Researcher: The target is a cytochrome c oxidase subunit, with this sequence: MSEETPLRTVGFDARFPNQNQTKHCWQSYVDYHKCINAKGEDFEPCKVFFKTYSALCPVDWVEKWDGQREAGKFAGDLN

The starting minibinder is: PPPMSIRAIRLKEAAEDMIIMLIEVYGSKEAERVRKELEKAETENEYLVLMDKLFDIIERLGDFLEAVLKAEGGQNQ

This is the structural model for those sequences.
């Protein structure tokens, strides 16, 4: 197995690694729930957001956010 | 070739769906180019790079959620 050199660390801040992935994870999670709230859980095009956040987000973040939504404490605007 | 990880599979599938939306709704020539790169990609890191490119395209277009909400396929129409 060849190891691939990761992208350059130029602009990399060790205190906030993968900041673009974190932004994209959050945005896709919010957009998924906006999408299904507007169109219903059976609306196939919303799946693009689900697949995206499932691939990008750490599982424990998703579990936390799901719990917050169920409790009415989620910080994001899902309207 | 080594088997792909579950994450690599998920990243590839997400990229494919984003590409389809960008091409079908916006006619994005840049997304067409990323599709050709995706056909050659084999690793999780390559898929992450392509996802970043797709998000850059989306940020320039500005209305991806709106475009998805207007997509055919699942609408009551």
């Amino acid at each position: 197995m060849s190891e691939e050199t990761p992208l350059r660390t130029v602009g990399f801040d060790a205190r906030f690694p993968n900041q673009n992935q974190t932004k994209h994870c959050w945005q896709s999670y919010v957009d998924y729930h906006k999408c299904i709230n507007a169109k219903g859980e059976d609306f196939e095009p919303c799946k693009v957001f689900f697949k995206t956040y499932s691939a990008l987000c750490p599982v424990d973040w998703v579990e936390k956010w799901d719990g917050q939504r169920e409790a009415g404490k989620f910080a994001g605007d899902l309207n | 070739p080594p088997p792909m990880s579950i994450r690599a599979i998920r990243l590839k599938e997400a990229a494919e769906d984003m590409i389809i939306m960008l091409i079908e709704v916006y006619g994005s020539k840049e997304a067409e180019r990323v599709r050709k790169e995706l056909e050659k990609a084999e690793t999780e890191n390559e898929y992450l790079v392509l996802m970043d490119k797709l998000f850059d395209i989306i940020e320039r277009l500005g209305d991806f959620l709106e475009a998805v909400l207007k997509a055919e396929g699942g609408q009551n129409q």

Modeller: All structures and outcomes here are computed predictions, not measurements, and real binding may differ.

Researcher: Should the first round's T43E, V49I, D52H and L69H go forward?

Modeller: No, predicted binding falls, so the starting design stays the reference. In binder helix 4, Leu69 rests against target Cys35 and Lys39, whereas histidine keeps only Lys39. Binder His52 gains packing with target Asn20, and positions 43 and 49 make no lasting contact. The lost hydrophobic contact may matter, but no mutation is isolated.

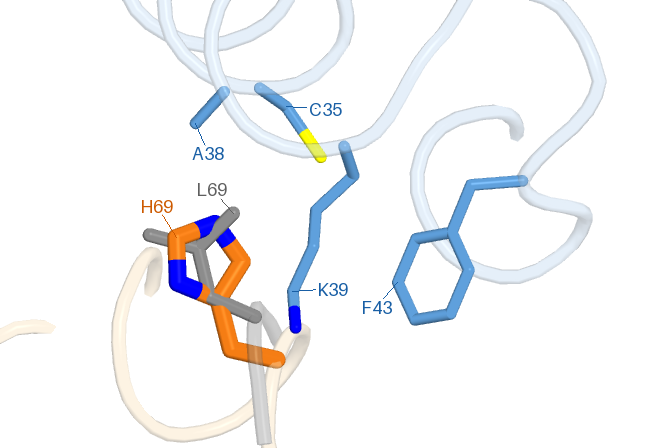
L69H is shown with the old side chain in gray, the new in orange, and target Cys35, Ala38, Lys39 and Phe43 in blue. Each close-up shows one of several predicted models, with close polar atoms joined by dashes; the discussion ignores those that don't recur across predictions.

Researcher: Summarise what E46Y does to binding.

Modeller: Predicted binding is about the same, and the reference stands. Tyrosine removes a negative charge in binder helix 3 near target Glu4 but finds no steady partner, while binder Ala14 loses target Thr52. Relieving that repulsion seems to buy little.

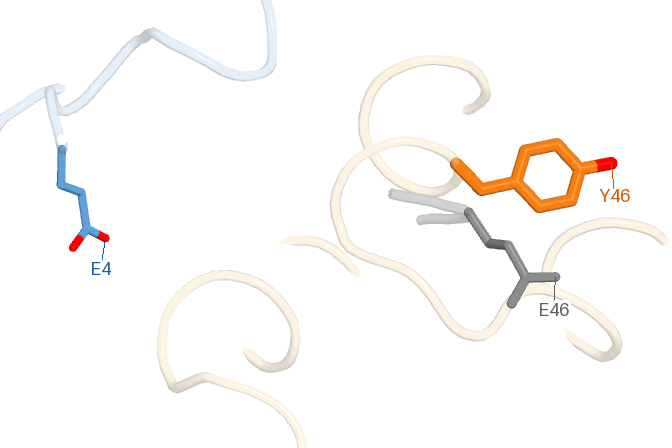
E46Y is shown with target Glu4.

Researcher: What's the likely effect of T43I, V49T, F55L and Q75F?

Modeller: A predicted loss, so none is kept. In binder helix 3, Phe55 spans target His24, Thr52 and Leu56, and the smaller leucine misses Leu56. Binder position 75 lets go of target Phe43, and binder Arg7 loses its hydrogen bond to target Gln21. Positions 43 and 49 of the binder remain unengaged, and the blame cannot be divided.

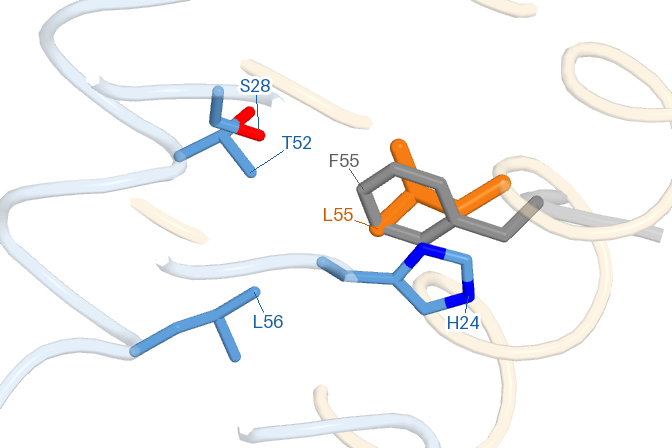
F55L is shown with target His24, Ser28, Thr52 and Leu56.

Researcher: Does E59D improve complementarity?

Modeller: No, modelled binding is essentially unchanged, and Glu59 stays in binder helix 3. The shorter aspartate gives up the salt bridge to target Lys23, and binder Arg7 again loses its bond to target Gln21. Neither link appears decisive.

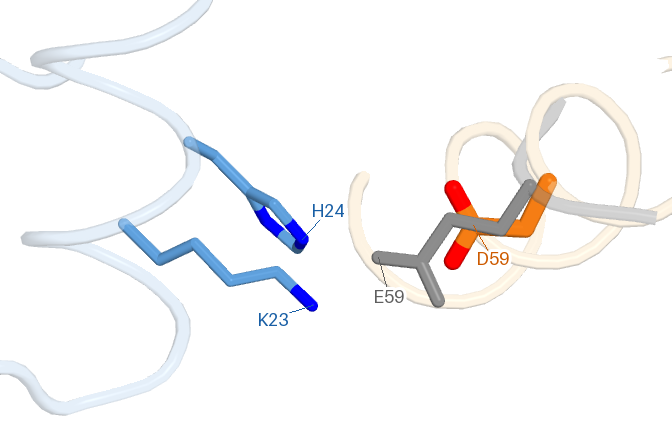
E59D is shown with target Lys23 and His24.

Researcher: Would F64E be a gain or a loss?

Modeller: A large predicted loss, and it is dropped. Phe64 in binder helix 4 lies against target Phe49, but the glutamate variant cannot be placed reliably. Putting a charge against an aromatic surface probably costs both packing and favorable contact with water.

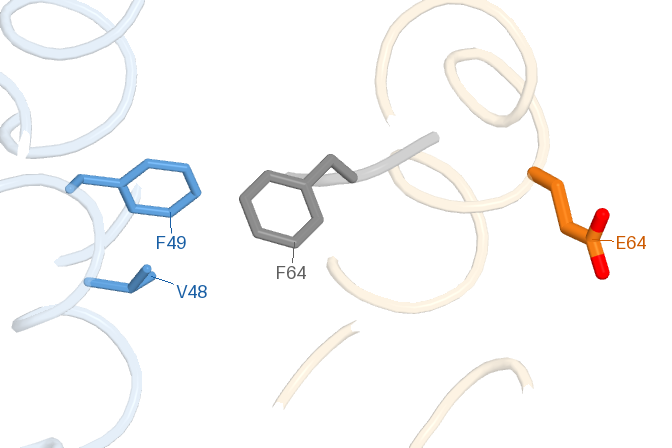
F64E is overlaid on the reference pose beside target Val48 and Phe49.

Researcher: Should R10P go forward?

Modeller: No, it is expected to undermine binding severely. Arg10 in binder helix 1 leans on target Ala55, and with proline no dependable complex emerges. Proline lacks the backbone hydrogen that helical bonding needs, so it may distort this helix.

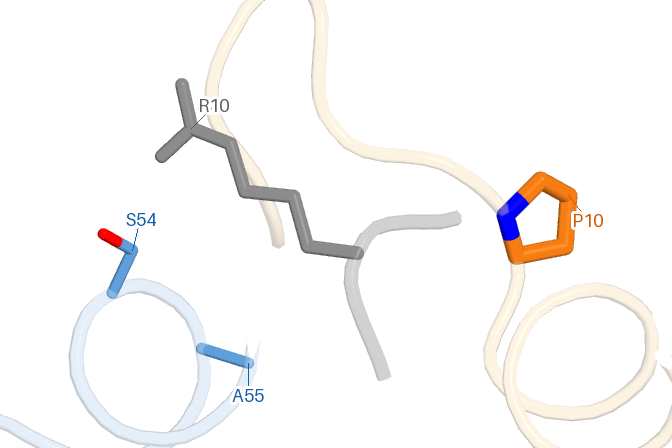
R10P is overlaid on the reference pose beside target Ser54 and Ala55.

Researcher: Summarise the consequence of R7N, D17N, E59T and F64M.

Modeller: Greatly reduced predicted binding, so the reference holds. There, binder Arg7 hydrogen-bonds to target Gln21 and the Ala55 backbone, binder Asp17 and Glu59 form salt bridges with target Lys51 and Lys23, and binder Phe64 meets target Phe49. The variant removes those charges and the ring, but its placement is too uncertain to show which matters.

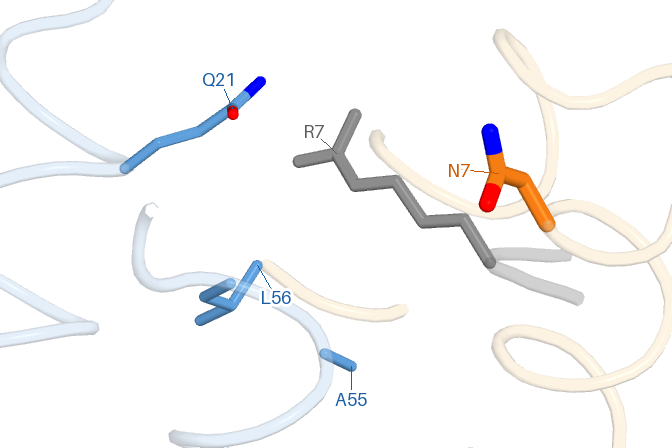
R7N is overlaid on the reference pose beside target Gln21, Ala55 and Leu56.

Researcher: What's the likely effect of M21I?

Modeller: No real change is predicted, and Met21 stays. This binder helix 1 position trades target Pro45 for Val48, one nonpolar partner for another. The helix also picks up contacts with target Lys51, Ser54 and Ala55, without evident benefit.

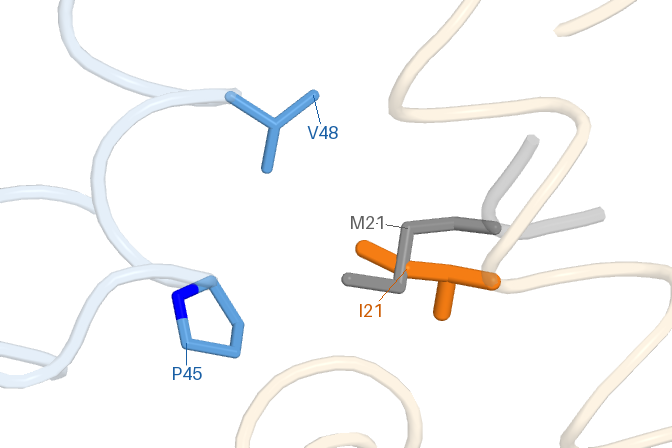
M21I is shown with target Pro45 and Val48.

Researcher: Does I58R improve complementarity?

Modeller: Yes, predicted binding improves, making this the reference. Ile58 in binder helix 3 has no steady partner, whereas the long, positive arginine reaches target Asp31 in a salt bridge. That apparently outweighs the packing that binder helix 1 loses at target Val48 and Thr52.

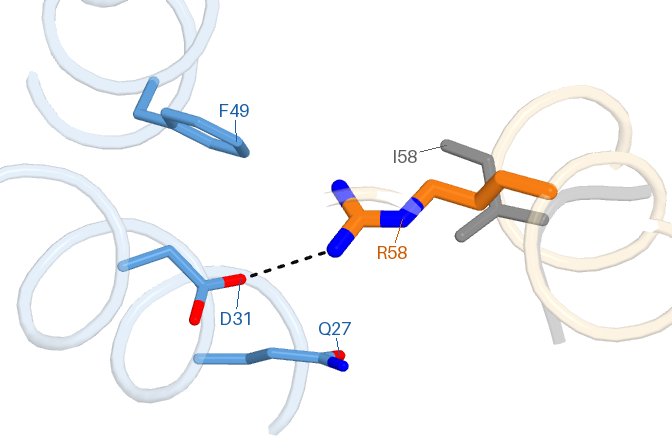
I58R is shown with target Gln27, Asp31 and Phe49.

Researcher: Would L69I, A71L, E72P and Q77N be a gain or a loss?

Modeller: A predicted gain, and all four join the reference. Binder Ile69 retains target Cys35 and Lys39, adding Ala38 and a backbone hydrogen bond to Lys39. In the binder's tail, the larger Leu71 settles onto target Pro45, and Asn77 hydrogen-bonds to the backbone of target Asn37 and Ala38. Binder Gly73 also bonds to target Lys39, while binder Pro72 only grazes target Phe43. The tail seems better anchored, though the credit belongs to the set.

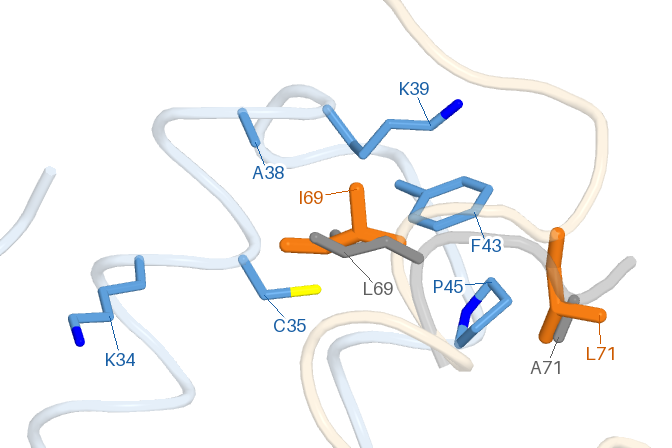
L69I and A71L are shown with target Lys34, Cys35, Ala38, Lys39, Phe43 and Pro45.

Researcher: Should A14D, L48F, F64Y and L71I go forward from this round?

Modeller: No, computed binding drops sharply. These binder positions normally meet target Lys51, Gln21, Phe49 and Pro45, respectively, and the variant has no trustworthy placement. A partly buried aspartate or crowding by the larger rings could be responsible, but that is conjecture.

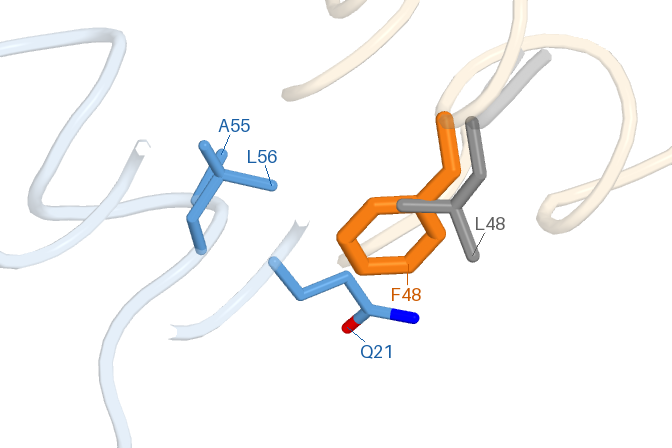
L48F is overlaid on the reference pose beside target Gln21, Ala55 and Leu56.

Researcher: Summarise the consequence of D17A, R58I, P72E and N76H.

Modeller: Reduced predicted binding, so none is kept. Binder positions 17 and 58 lose their salt bridges to target Lys51 and Asp31, although the alanine touches target Val48. Hydrogen bonds from binder Asn76 and Ile69 to target Lys39 also go, while position 72 stays marginal. This fits a useful role for binder Arg58 without isolating it.

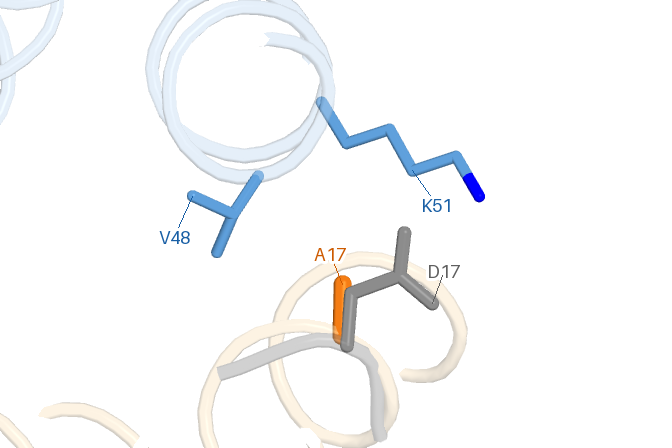
D17A is shown with target Val48 and Lys51.

Researcher: What's the likely effect of L11V, E13P, D17K and E59N?

Modeller: A heavy predicted loss, leaving the reference in place. Binder Leu11 normally touches target Ala55, and binder Asp17 and Glu59 pair with target Lys51 and Lys23. No reliable arrangement emerges for the variant. Binder Lys17 could repel target Lys51, and proline could break helix 1 even though position 13 has no steady contact.

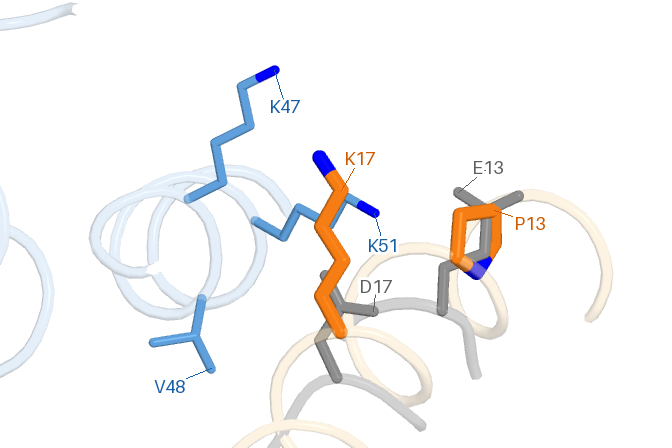
D17K and E13P are overlaid on the reference pose beside target Lys47, Val48 and Lys51.

Researcher: Does F55P improve complementarity?

Modeller: No, modelled binding worsens greatly, and binder Phe55 stays. Its ring covers target His24 and Thr52, whereas the variant cannot be positioned with confidence. Proline probably both removes that packing and disturbs helix 3.

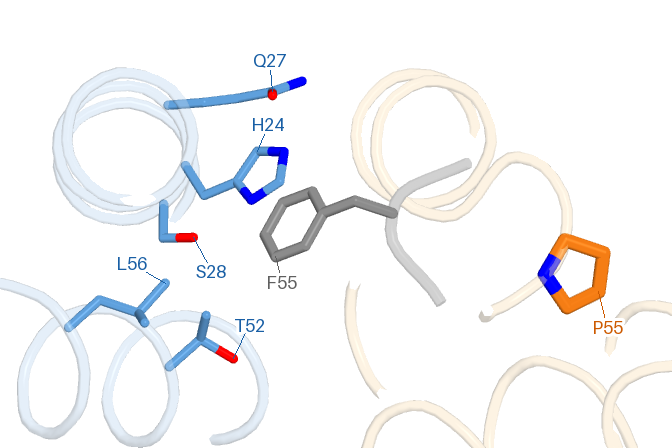
F55P is overlaid on the reference pose beside target His24, Gln27, Ser28, Thr52 and Leu56.

Researcher: Would L48P, R58E, L65D and L71R be a gain or a loss?

Modeller: A large predicted loss, and all are discarded. Binder Leu65 nestles among target Asp31, Lys34, Cys35 and Phe49, while binder Leu48 and Leu71 touch target Gln21 and Pro45. The variant's contacts are uncertain, but both new acids could repel target Asp31, the partner of binder Arg58. Proline may also bend helix 3, and arginine is a poor match for nonpolar target Pro45.

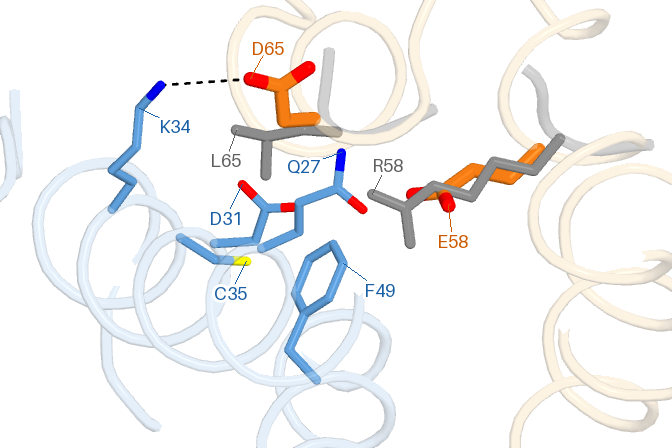
L65D and R58E are shown with target Gln27, Asp31, Lys34, Cys35 and Phe49.

Researcher: Should A14V, F55W, G73F and Q75Y go forward?

Modeller: No, expected binding is far weaker. Binder Val14 adds target Thr52, while the bulky binder Trp55 leaves it, keeping target His24 and reaching Asn20, Lys23 and Gln27. Binder positions 73 and 75 lose their backbone bonds to target Lys39. The binder shifts, and helix 1 sheds contacts with target Gln21, Lys51 and Ala55. The added bulk may unseat it.

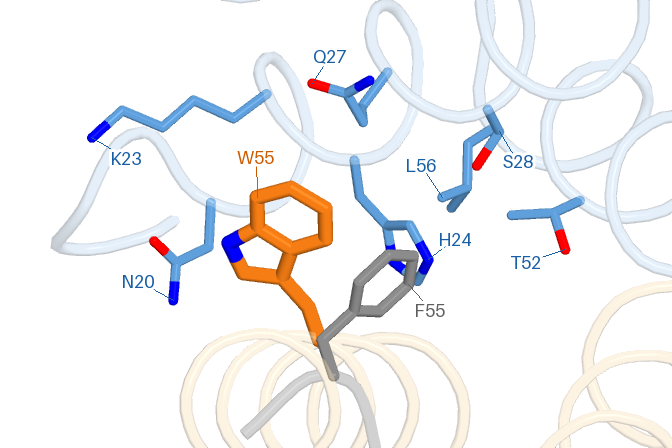
F55W is shown with target Asn20, Lys23, His24, Gln27 and Thr52.

Researcher: Summarise the round with E13Q, D17Q, M21F and P72F.

Modeller: Much reduced predicted binding, so the reference stands. Binder Gln17 swaps the salt bridge to target Lys51 for a hydrogen bond, and binder Gln13 remains unengaged. The new rings add packing around target Pro45 and Phe43, yet binder Ile69 loses target Ala38, and both it and Gly73 lose their backbone bonds to target Lys39. Extra hydrophobic contact apparently fails to compensate.

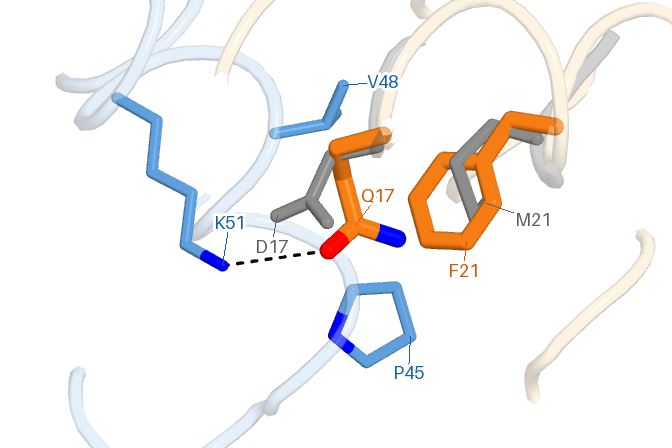
D17Q and M21F are shown with target Pro45, Val48 and Lys51.

Researcher: What's the likely effect of L48I?

Modeller: No real change is predicted, so Leu48 stays in binder helix 3. Either side chain sits against target Gln21, suggesting that this spot tolerates different branching at the same size.

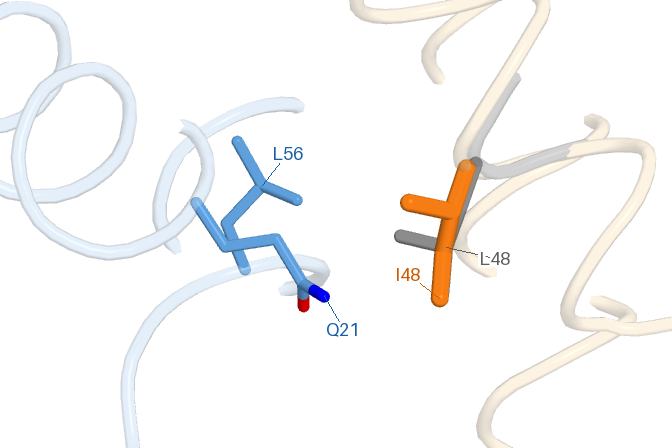
L48I is shown with target Gln21 and Leu56.

Researcher: Does L71S improve complementarity?

Modeller: No, predicted binding worsens, and binder Leu71 stays. The small, polar serine only brushes target Phe43 and Pro45, where leucine sits firmly on Pro45. Binder Ile69 also loses target Ala38, and the backbone bonds from binder Ile69 and Gly73 to target Lys39 disappear. Leucine therefore seems to hold the neighboring chain in place.

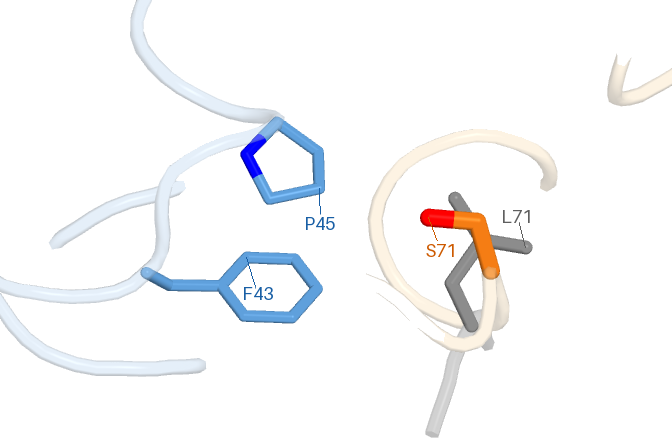
L71S is shown with target Phe43 and Pro45.

Researcher: Which design is best overall?

Modeller: The one carrying I58R, L69I, A71L, E72P and Q77N, which has a confidently modelled interface and is predicted to bind far better than the start. Its sequence is: PPPMSIRAIRLKEAAEDMIIMLIEVYGSKEAERVRKELEKAETENEYLVLMDKLFDIRERLGDFLEAVIKLPGGQNN

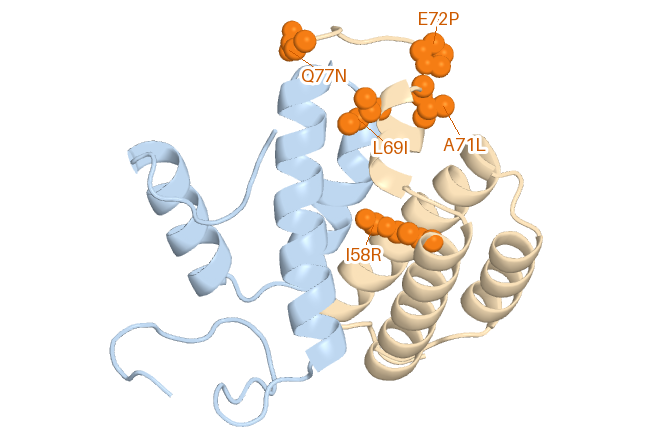
The final complex shows the target in pale blue and the binder in pale orange, with side chains that differ from the start as orange spheres.

Researcher: What does this target want from a binder?

Modeller: The predictions favor a hydrophobic center, with binder Phe55 on target His24 and Thr52, and binder Phe64, Leu65 and Val68 around target Phe49. Complementary charges flank it. Binder Arg58 opposite target Asp31 has the clearest support, binder Asp17 opposite target Lys51 changes only alongside other mutations, and the bridge to target Lys23 seems dispensable.

They also favor an anchored tail, with aliphatic side chains at binder positions 69 and 71 against target Cys35, Ala38 and Pro45, and hydrogen bonds to target residues 37 to 39. They disfavor proline within the contacting helices, charge in the hydrophobic center and a small polar residue at binder position 71. Less certainly, they disfavor like charges facing target Asp31 or Lys51, and bulky rings that gain contact at the expense of the tail's hydrogen bonds.